# Minibinder variants against delta-aminolevulinic acid dehydratase

The target was delta-aminolevulinic acid dehydratase.

Target sequence: MMDGRIGAIRDALDSEGFTDVSIVSYAAKYASSFYGPFRGALDSAPRETSRAPRDKKTYQMDPGNAREAIREAAADVDEGADMLLVKPGVPYLDIIRLLHESFYIPVAAYHVSGEYAMIKAAAQRGWIDEKQVVLETLLCLKRAGATSILTYYALEAAKWMQE

Starting binder: MTLDEVFERLEELEEEFVEEHLDDDDDDDDVQLMVVVDDDGVLGIAVSPEDGDPGPGRGLRFERDEDGEFTADEHEFIIVDNN

Computed backbone of the complex, before any changes:
């Protein structure tokens, strides 16, 4: 009997000859107020058909639950995941650290739209230095154990770090 | 390769990903970029479905040598939710 979705995906990939495709599994996707309608915060061409996250609550962990992340990650690793993903990022640095210390595969962090929007808004008002805060944020995620970071700042950060 | 060439390759990879995985009617906003960070900085950039939704992704992992030149490897991955 198939025990989980990752195992089924790994079996299908291997049977079709896609053995070099990496599997990034959500080990910890938290129910969060940091997922918001943020299209207006990203650019001047917003099309905001916010699909309410309530349709996805059955796939999200309670924010107060740290130990369930370990159980989920262990199952994911046993089933063949190549990387664990934690969402959101900064509010869950402790979870990133916990997974990093508990498992041998890399951890990725998702710096979500609400986290991006708070930096963008504060920077536009001149309250923070956008470049310095973004680079510090990415450093904190890396220090916690994330080797990969999903962020709406990806291109800007890549350019900033090469200077 | 130069840093400019790395970003040119990233643009090509983004276009290829959109053609392979999104309809012409989809917005370019349907992709998410990911940064791969090591001890010395960014090593790569990946394209994936927006908002981290389950689905395929492609990445360009690169490394900078002492002379400022880059080497790049392309990777495929898939984001999944395990229930």
């Amino acid at each position: 009997m198939m025990d989980g979705r990752i195992g089924a995906i790994r079996d299908a990939l291997d049977s079709e000859g896609f053995t070099d495709v990496s599997i990034v599994s959500y080990a910890a996707k938290y129910a969060s107020s940091f997922y918001g309608p943020f299209r207006g915060a990203l650019d001047s061409a917003p099309r905001e058909t916010s699909r309410a996250p309530r349709d996805k609550k059955t796939y999200q962990m309670d924010p107060g639950n740290a130990r369930e992340a370990i159980r989920e990650a262990a199952a994911d690793v046993d089933e063949g995941a190549d990387m664990l993903l934690v969402k959101p990022g900064v509010p869950y640095l402790d979870i990133i650290r916990l997974l990093h210390e508990s498992f041998y595969i890399p951890v990725a962090a998702y710096h979500v739209s609400g986290e991006y929007a708070m930096i963008k808004a504060a920077a536009q008002r001149g309250w923070i230095d956008e470049k310095q805060v973004v680079l510090e944020t990415l450093l904190c995620l890396k220090r916690a154990g994330a080797t990969s970071i999903l962020t709406y700042y990806a291109l800007e950060a890549a350019k900033w770090m090469q200077e | 390769m130069t840093l400019d060439e790395v970003f040119e390759r990233l643009e090509e990879l983004e276009e290829e990903f959109v053609e392979e995985h999104l309809d012409d009617d989809d917005d370019d906003d349907d992709v998410q970029l990911m940064v791969v960070v090591d001890d010395d900085g960014v090593l790569g950039i990946a394209v994936s479905p927006e908002d981290g939704d389950p689905g395929p992704g492609r990445g360009l992992r690169f490394e900078r040598d002492e002379d400022g030149e880059f080497t790049a490897d392309e990777h495929e991955f898939i984001i999944v939710d395990n229930n």

However plausible, the structures and binding effects reported here were all computed, and none was measured.

## Binder strands 1 and 4

What Asp39Ser + Val80Phe produced was weaker predicted binding than the starting design, which remained the reference, the best design so far. The variant could not be placed reliably on the target, so only the old contacts offered clues. Binder Asp39, on strand 1, had formed a salt bridge with target Lys142 that serine could not reproduce. Binder Val80, on strand 4, had nestled among target Ile6, Ile9, Ile23 and Ser25, where a phenyl ring may have been too bulky.

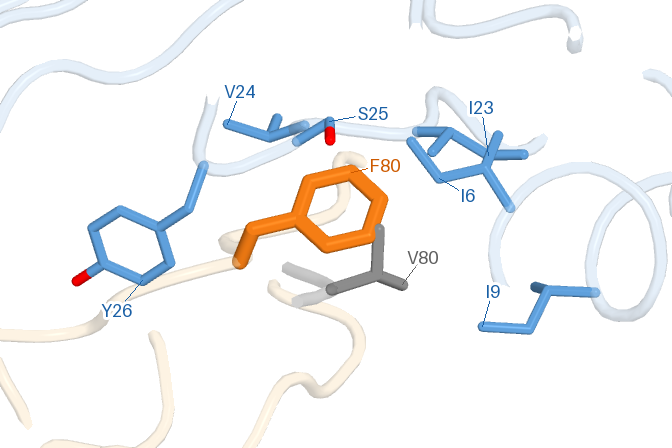
Val80Phe, laid onto the earlier design's pose, with the old side chain gray, the new one orange and target residues including Ile6, Ile9 and Ile23 blue. Dashes in these pictures mark polar contacts in a single prediction; the text follows the consensus of the predictions, so the two can differ.

Seemingly, the Val35Leu + Ile78Val variant had higher predicted affinity than the reference, and it took over that role. On strand 1, binder Leu35 kept the backbone hydrogen bond to target Ile149 and reached beyond Ala154 to Thr151 and Ala158. On strand 4, the smaller binder Val78 preserved the backbone pairing with target Ser22 and Val24 and the contact with Ile23. Fuller packing by leucine was a likely explanation, although neither mutation was tested alone.

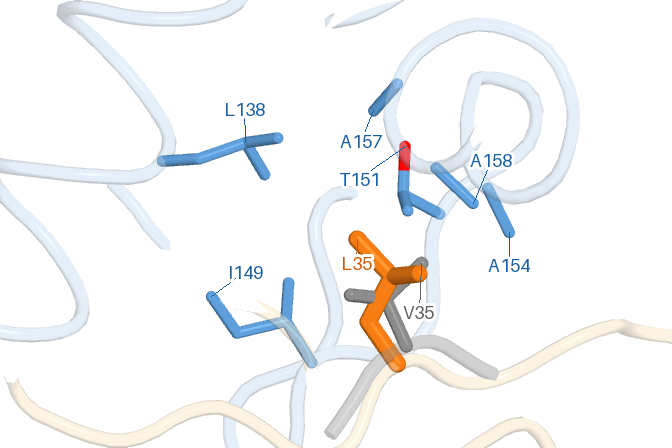
Val35Leu with target Ile149, Thr151, Ala154 and Ala158.

Flag on Leu3Tyr + Asp29Glu + Val80Leu: little change in predicted affinity, so the reference stayed. In helix 1, binder Tyr3 lay against target Gln162 as leucine had, and binder loop position 29 made no lasting contact with either side chain. Binder Leu80 kept its backbone bonds and touched target Ile9 and Ile23, but no longer Ile6 or Ser25. Nearby, binder Asn82 lost hydrogen bonds to target Arg5 and Glu79. These losses were apparently tolerated or offset.

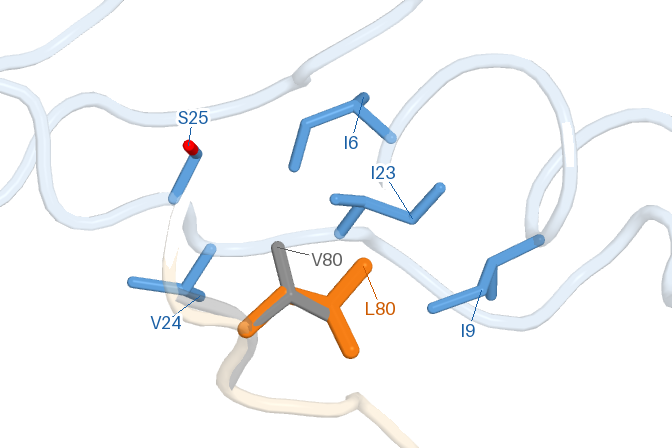
Val80Leu with target Ile6, Ile9, Ile23 and Ser25.

## Binder helix 1 and the strands near target Ala158

Leu3Tyr + Phe7Asp + Asn83Tyr produced weaker modelled binding and was dropped. Binder Phe7 had covered target Leu155 and Ala158, whereas Asp7 formed a salt bridge with target Lys159. Binder Tyr3 added a contact with that lysine and the terminal Tyr83 added one with target Thr58, while binder Val80 lost target Ile23. An exposed ion pair may have been a poor exchange for aromatic packing, though the other mutations could have contributed.

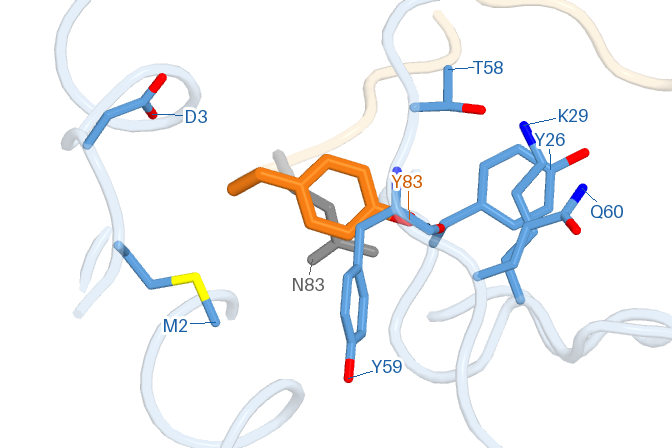
Asn83Tyr with target Tyr26, Lys29, Thr58 and Tyr59.

The computed affinity of Phe7Ala + Ile45Arg appeared far lower than that of the reference, which was retained. No dependable bound arrangement emerged. Alanine removed the binder ring that had covered target Leu155 and Ala158, and arginine put a long, charged side chain on strand 2, where binder Ile45 had just grazed the same Ala158. Both mutations plausibly undermined one nonpolar patch.

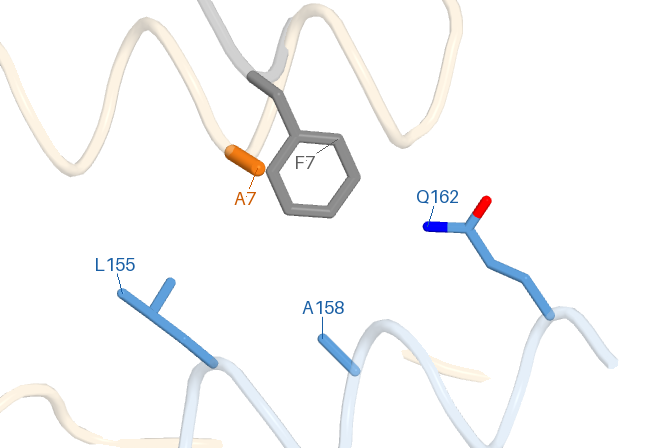
Phe7Ala with target Leu155, Ala158 and Gln162.

Flag on Val36Gln + Ile45Leu: a predicted affinity gain, making this the new reference. Binder Leu45 settled against target Ala158, which isoleucine had hardly reached. On strand 1, binder Gln36 only skimmed target Thr147 and Ser148, like the valine before it. Binder Val37 and Val80 lost packing with target Thr147 and Ser25, respectively. Leucine, which branches farther from the backbone, may have fitted the target helix better, but its effect was not isolated.

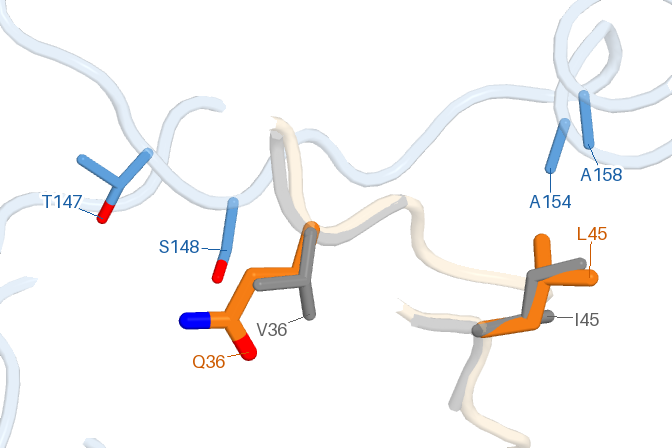
Ile45Leu and Val36Gln with target Thr147, Ser148, Ala154 and Ala158.

What Leu10Tyr + Ala46Gly + Glu76Leu produced was tighter predicted binding, and all three were carried forward. On strand 4, binder Leu76 kept the backbone bond to target Ser22 and added nonpolar contact with Val21. Binder Tyr10 only brushed target Leu155, as leucine had, and binder position 46 stayed out of steady contact. Elsewhere, binder Glu11 gained target Leu155 and a salt bridge with Lys159, and binder Leu35 exchanged target Thr151 for Met161, while binder Gln32 and Asp51 each lost a polar link. The gain could have come from the new leucine or from these wider shifts.

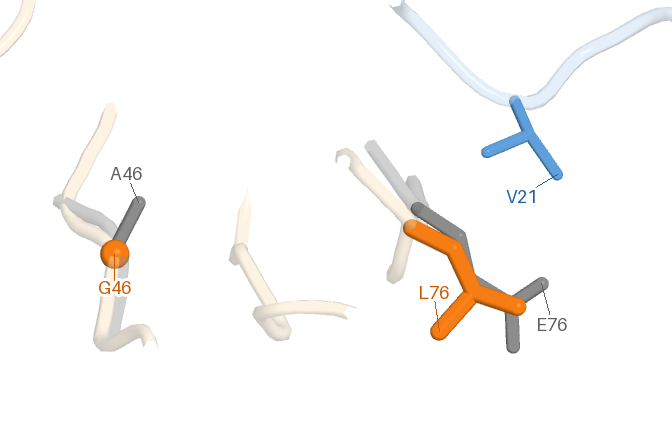
Glu76Leu and Ala46Gly with target Val21.

Seemingly, Asp28Glu + Leu35Ile + Gly44Thr had lower modelled affinity than the reference, and it was set aside. Binder positions 28 and 44 had no persistent target contact before or after. Binder Ile35 retained leucine's partners and added target Ala157. Gains and losses were scattered elsewhere: binder Phe7 picked up target Leu155, for example, while binder Val42 left target Ala158. The contacts did not clearly explain the decline.

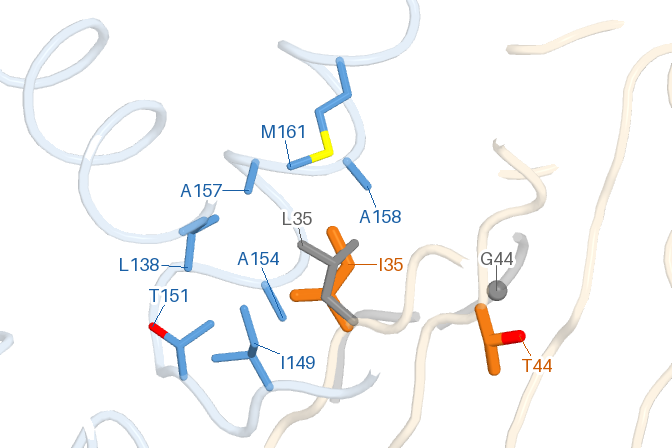
Leu35Ile and Gly44Thr with target Ala154, Ala157, Ala158 and Met161.

## Binder Gln32 and the target's tyrosines

Flag on Tyr10Met + Gln32Arg: a large predicted affinity loss, leaving the reference in place. Binder Gln32, on strand 1, had hydrogen-bonded to target Tyr110. Arginine bonded to target Tyr26 instead and brought its positive charge close to Lys87. Binder Met10 and Glu11 lost touch with target Leu155, and binder Asp51 with target Tyr26, although binder Asp53 gained a salt bridge to target Arg5. Repulsion and lost packing may both have mattered.

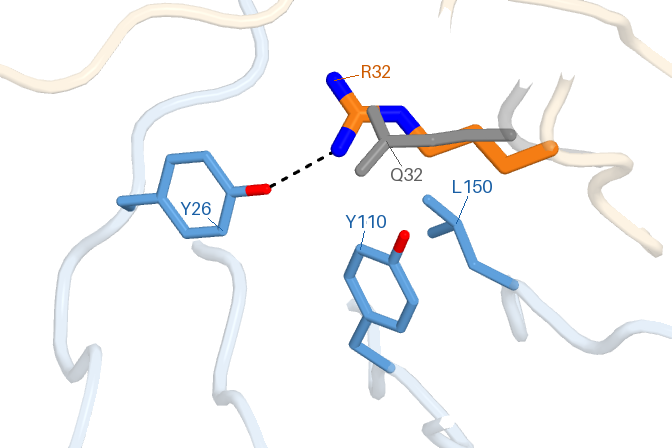
Gln32Arg with target Tyr26, Tyr110 and Leu150.

Gln32Arg + Ile79Arg produced weaker computed binding and was not kept. This time binder Arg32 hydrogen-bonded to target Tyr110 and Tyr152, so closeness to Lys87 could not explain both results. On strand 4, binder Arg79 still touched target Val24 but replaced packing against Tyr26 with a hydrogen bond. Binder Val42 also lost target Ala158 and Met161. One possible reading was that the hydrogen bonds did not repay the cost of drawing charged groups out of water.

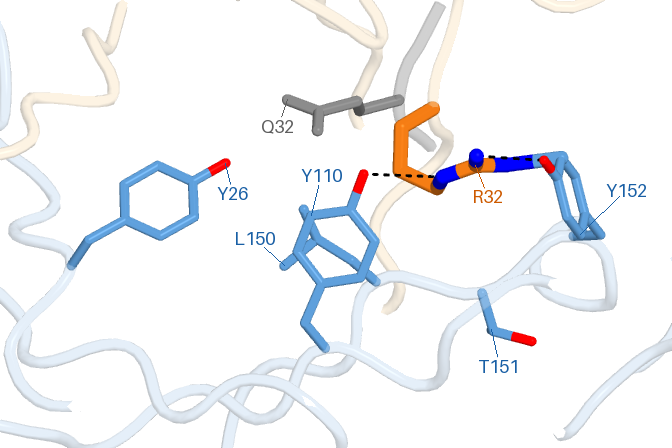
Gln32Arg with target Tyr26, Tyr110, Leu150 and Tyr152.

## Strand side chains and the binder's Asp51 loop

The predicted affinity of Met34Arg + Val37Ile seemed about equal to that of the reference, which stood. On strand 1, binder Arg34 kept methionine's contact with target Leu150 and hydrogen-bonded to Ser148 instead of resting against it. Binder Ile37 reproduced valine's packing with target Lys142 and Met161 and its backbone bond to Thr147. Arginine's aliphatic stem may have substituted adequately for methionine.

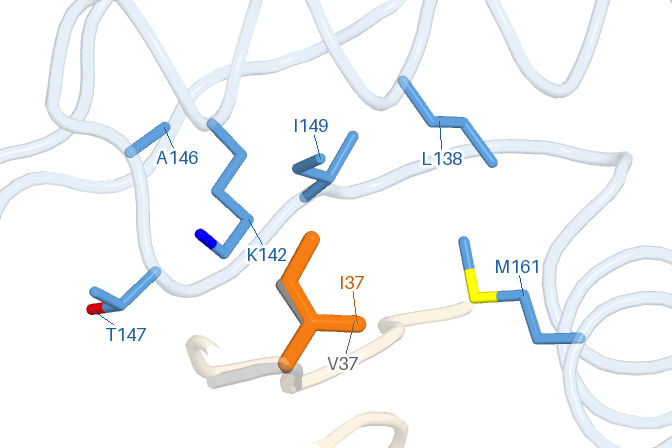
Val37Ile with target Lys142, Thr147 and Met161.

Flag on Val42Thr + Asp51Ala: essentially no effect on expected affinity, and neither mutation was adopted. On strand 2, binder Thr42 gave up valine's contacts with target Ala158, Met161 and Gln162. Binder Ala51 still touched target Tyr26 but lost the hydrogen bond to it and the salt bridges to Lys29 and Lys87. Either these links contributed little, or new contacts, such as binder Leu43 against target Met161, compensated.

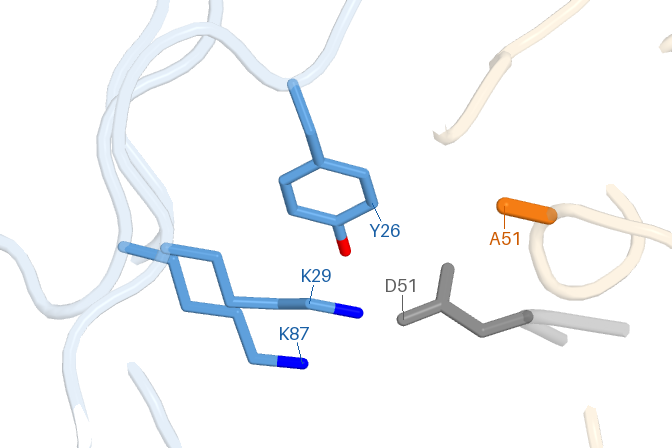
Asp51Ala with target Tyr26, Lys29 and Lys87.

What Val37Ile + Val80Glu produced was roughly unaltered predicted binding, so the reference held. Binder Ile37 again matched valine's contacts. Binder Glu80 lost target Ile6 but kept Ile9 and the backbone bonds to Val24 and Tyr26, and it formed a salt bridge with target Arg5. That charge pairing may have balanced the reduced nonpolar contact.

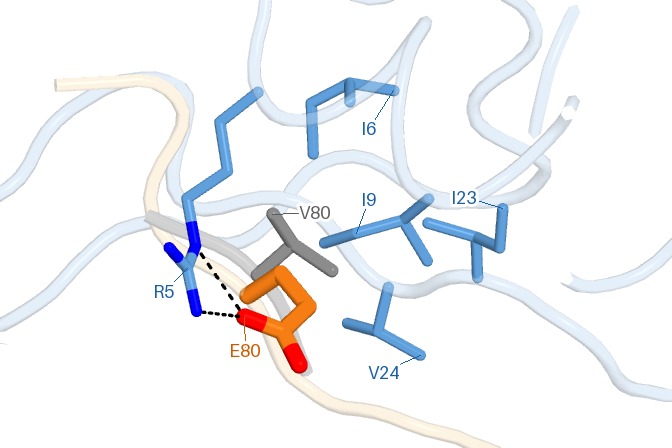
Val80Glu with target Arg5, Ile6 and Ile9.

## The surface around target Leu155

Seemingly, Phe7Tyr + Ile79Arg had far lower modelled affinity than the reference, and it was discarded. Binder Tyr7 stayed against target Ala158 and Lys159, exchanged Gln162 for Leu155, and hydrogen-bonded to the Ala158 backbone. Binder Arg79 again traded packing against target Tyr26 for a hydrogen bond, and also reached Leu150. The contacts did not account for so large a loss, though burying polar groups at formerly nonpolar positions was a possible cost.

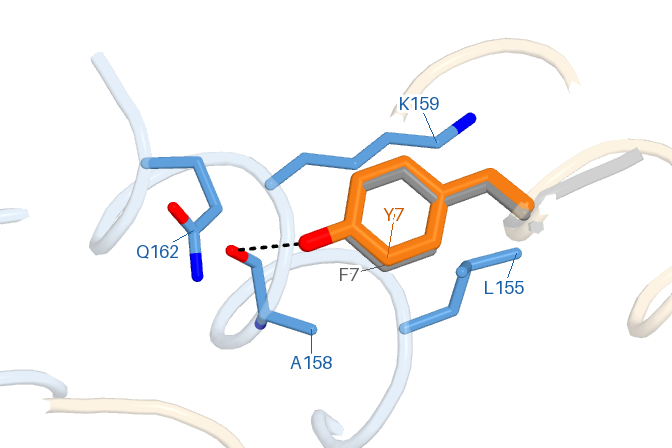
Phe7Tyr with target Leu155, Ala158, Lys159 and Gln162.

Flag on Leu33Asn + Asp38Leu: a computed affinity gain, and the variant became the reference. On strand 1, binder Asn33 kept the backbone bond to target Thr151 and added contact with Leu155. Binder position 38 went from grazing target Lys142 to grazing Thr147. Binder Tyr10, Gln36 and Leu43 gained packing with target Leu155, Ser148 and Met161, respectively, while binder Glu11 lost target Leu155 and Lys159. The benefit may have come from a general resettling of the interface and could not be assigned to either mutation.

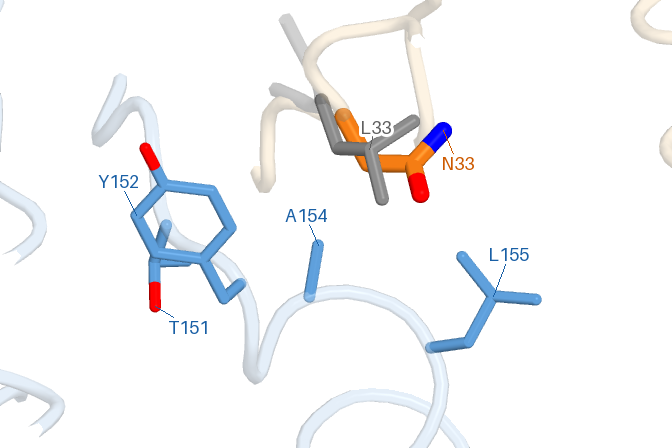
Leu33Asn with target Thr151, Tyr152, Ala154 and Leu155.

## The whole interface

This last variant was the best overall, with a confidently modelled interface and far better predicted binding than the start. It carried Leu10Tyr + Leu33Asn + Val35Leu + Val36Gln + Asp38Leu + Ile45Leu + Ala46Gly + Glu76Leu + Ile78Val.

Final binder: MTLDEVFERYEELEEEFVEEHLDDDDDDDDVQNMLQVLDDGVLGLGVSPEDGDPGPGRGLRFERDEDGEFTADEHLFVIVDNN

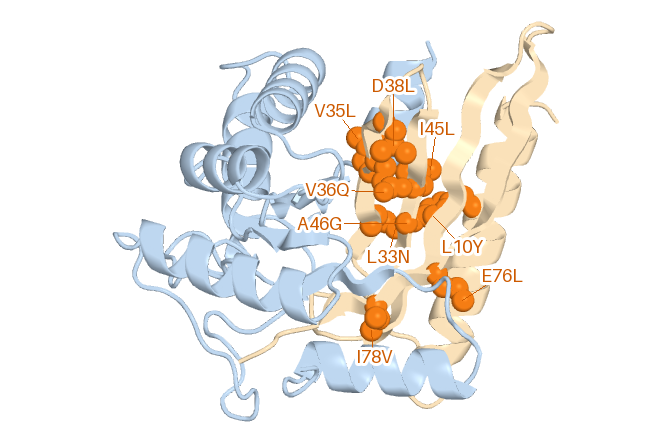
The final complex, with the target pale blue, the binder pale orange and side chains that differ from the start as orange spheres.

The predictions favored a binder anchored by two stretches of backbone pairing. Binder positions 33, 35 and 37 paired with target Thr151, Ile149 and Thr147, and binder positions 76, 78 and 80 with target Ser22, Val24 and Tyr26.

Around this frame, they favored mostly nonpolar side chains. Binder Phe7, Leu35 and Leu45 covered the target helix around Ala158, with binder Tyr10 and the polar Asn33 beside target Leu155. Binder Leu76, Val78 and Ile79 met target Val21, Ile23 and Tyr26, respectively. Binder position 80 held valine and appeared to tolerate leucine or glutamate, while a neutral glutamine at binder position 32 suited target Tyr110. Extra salt bridges or hydrogen bonds did not reliably signal improvement.

Because the mutations always came in groups, the warnings remained inferences. On the binder, the predictions argued against replacing Phe7 with alanine, aspartate or tyrosine, and against arginine at 32, 45 or 79. With only one variant behind each, they also suggested avoiding isoleucine at 35 and phenylalanine at 80 combined with the loss of Asp39.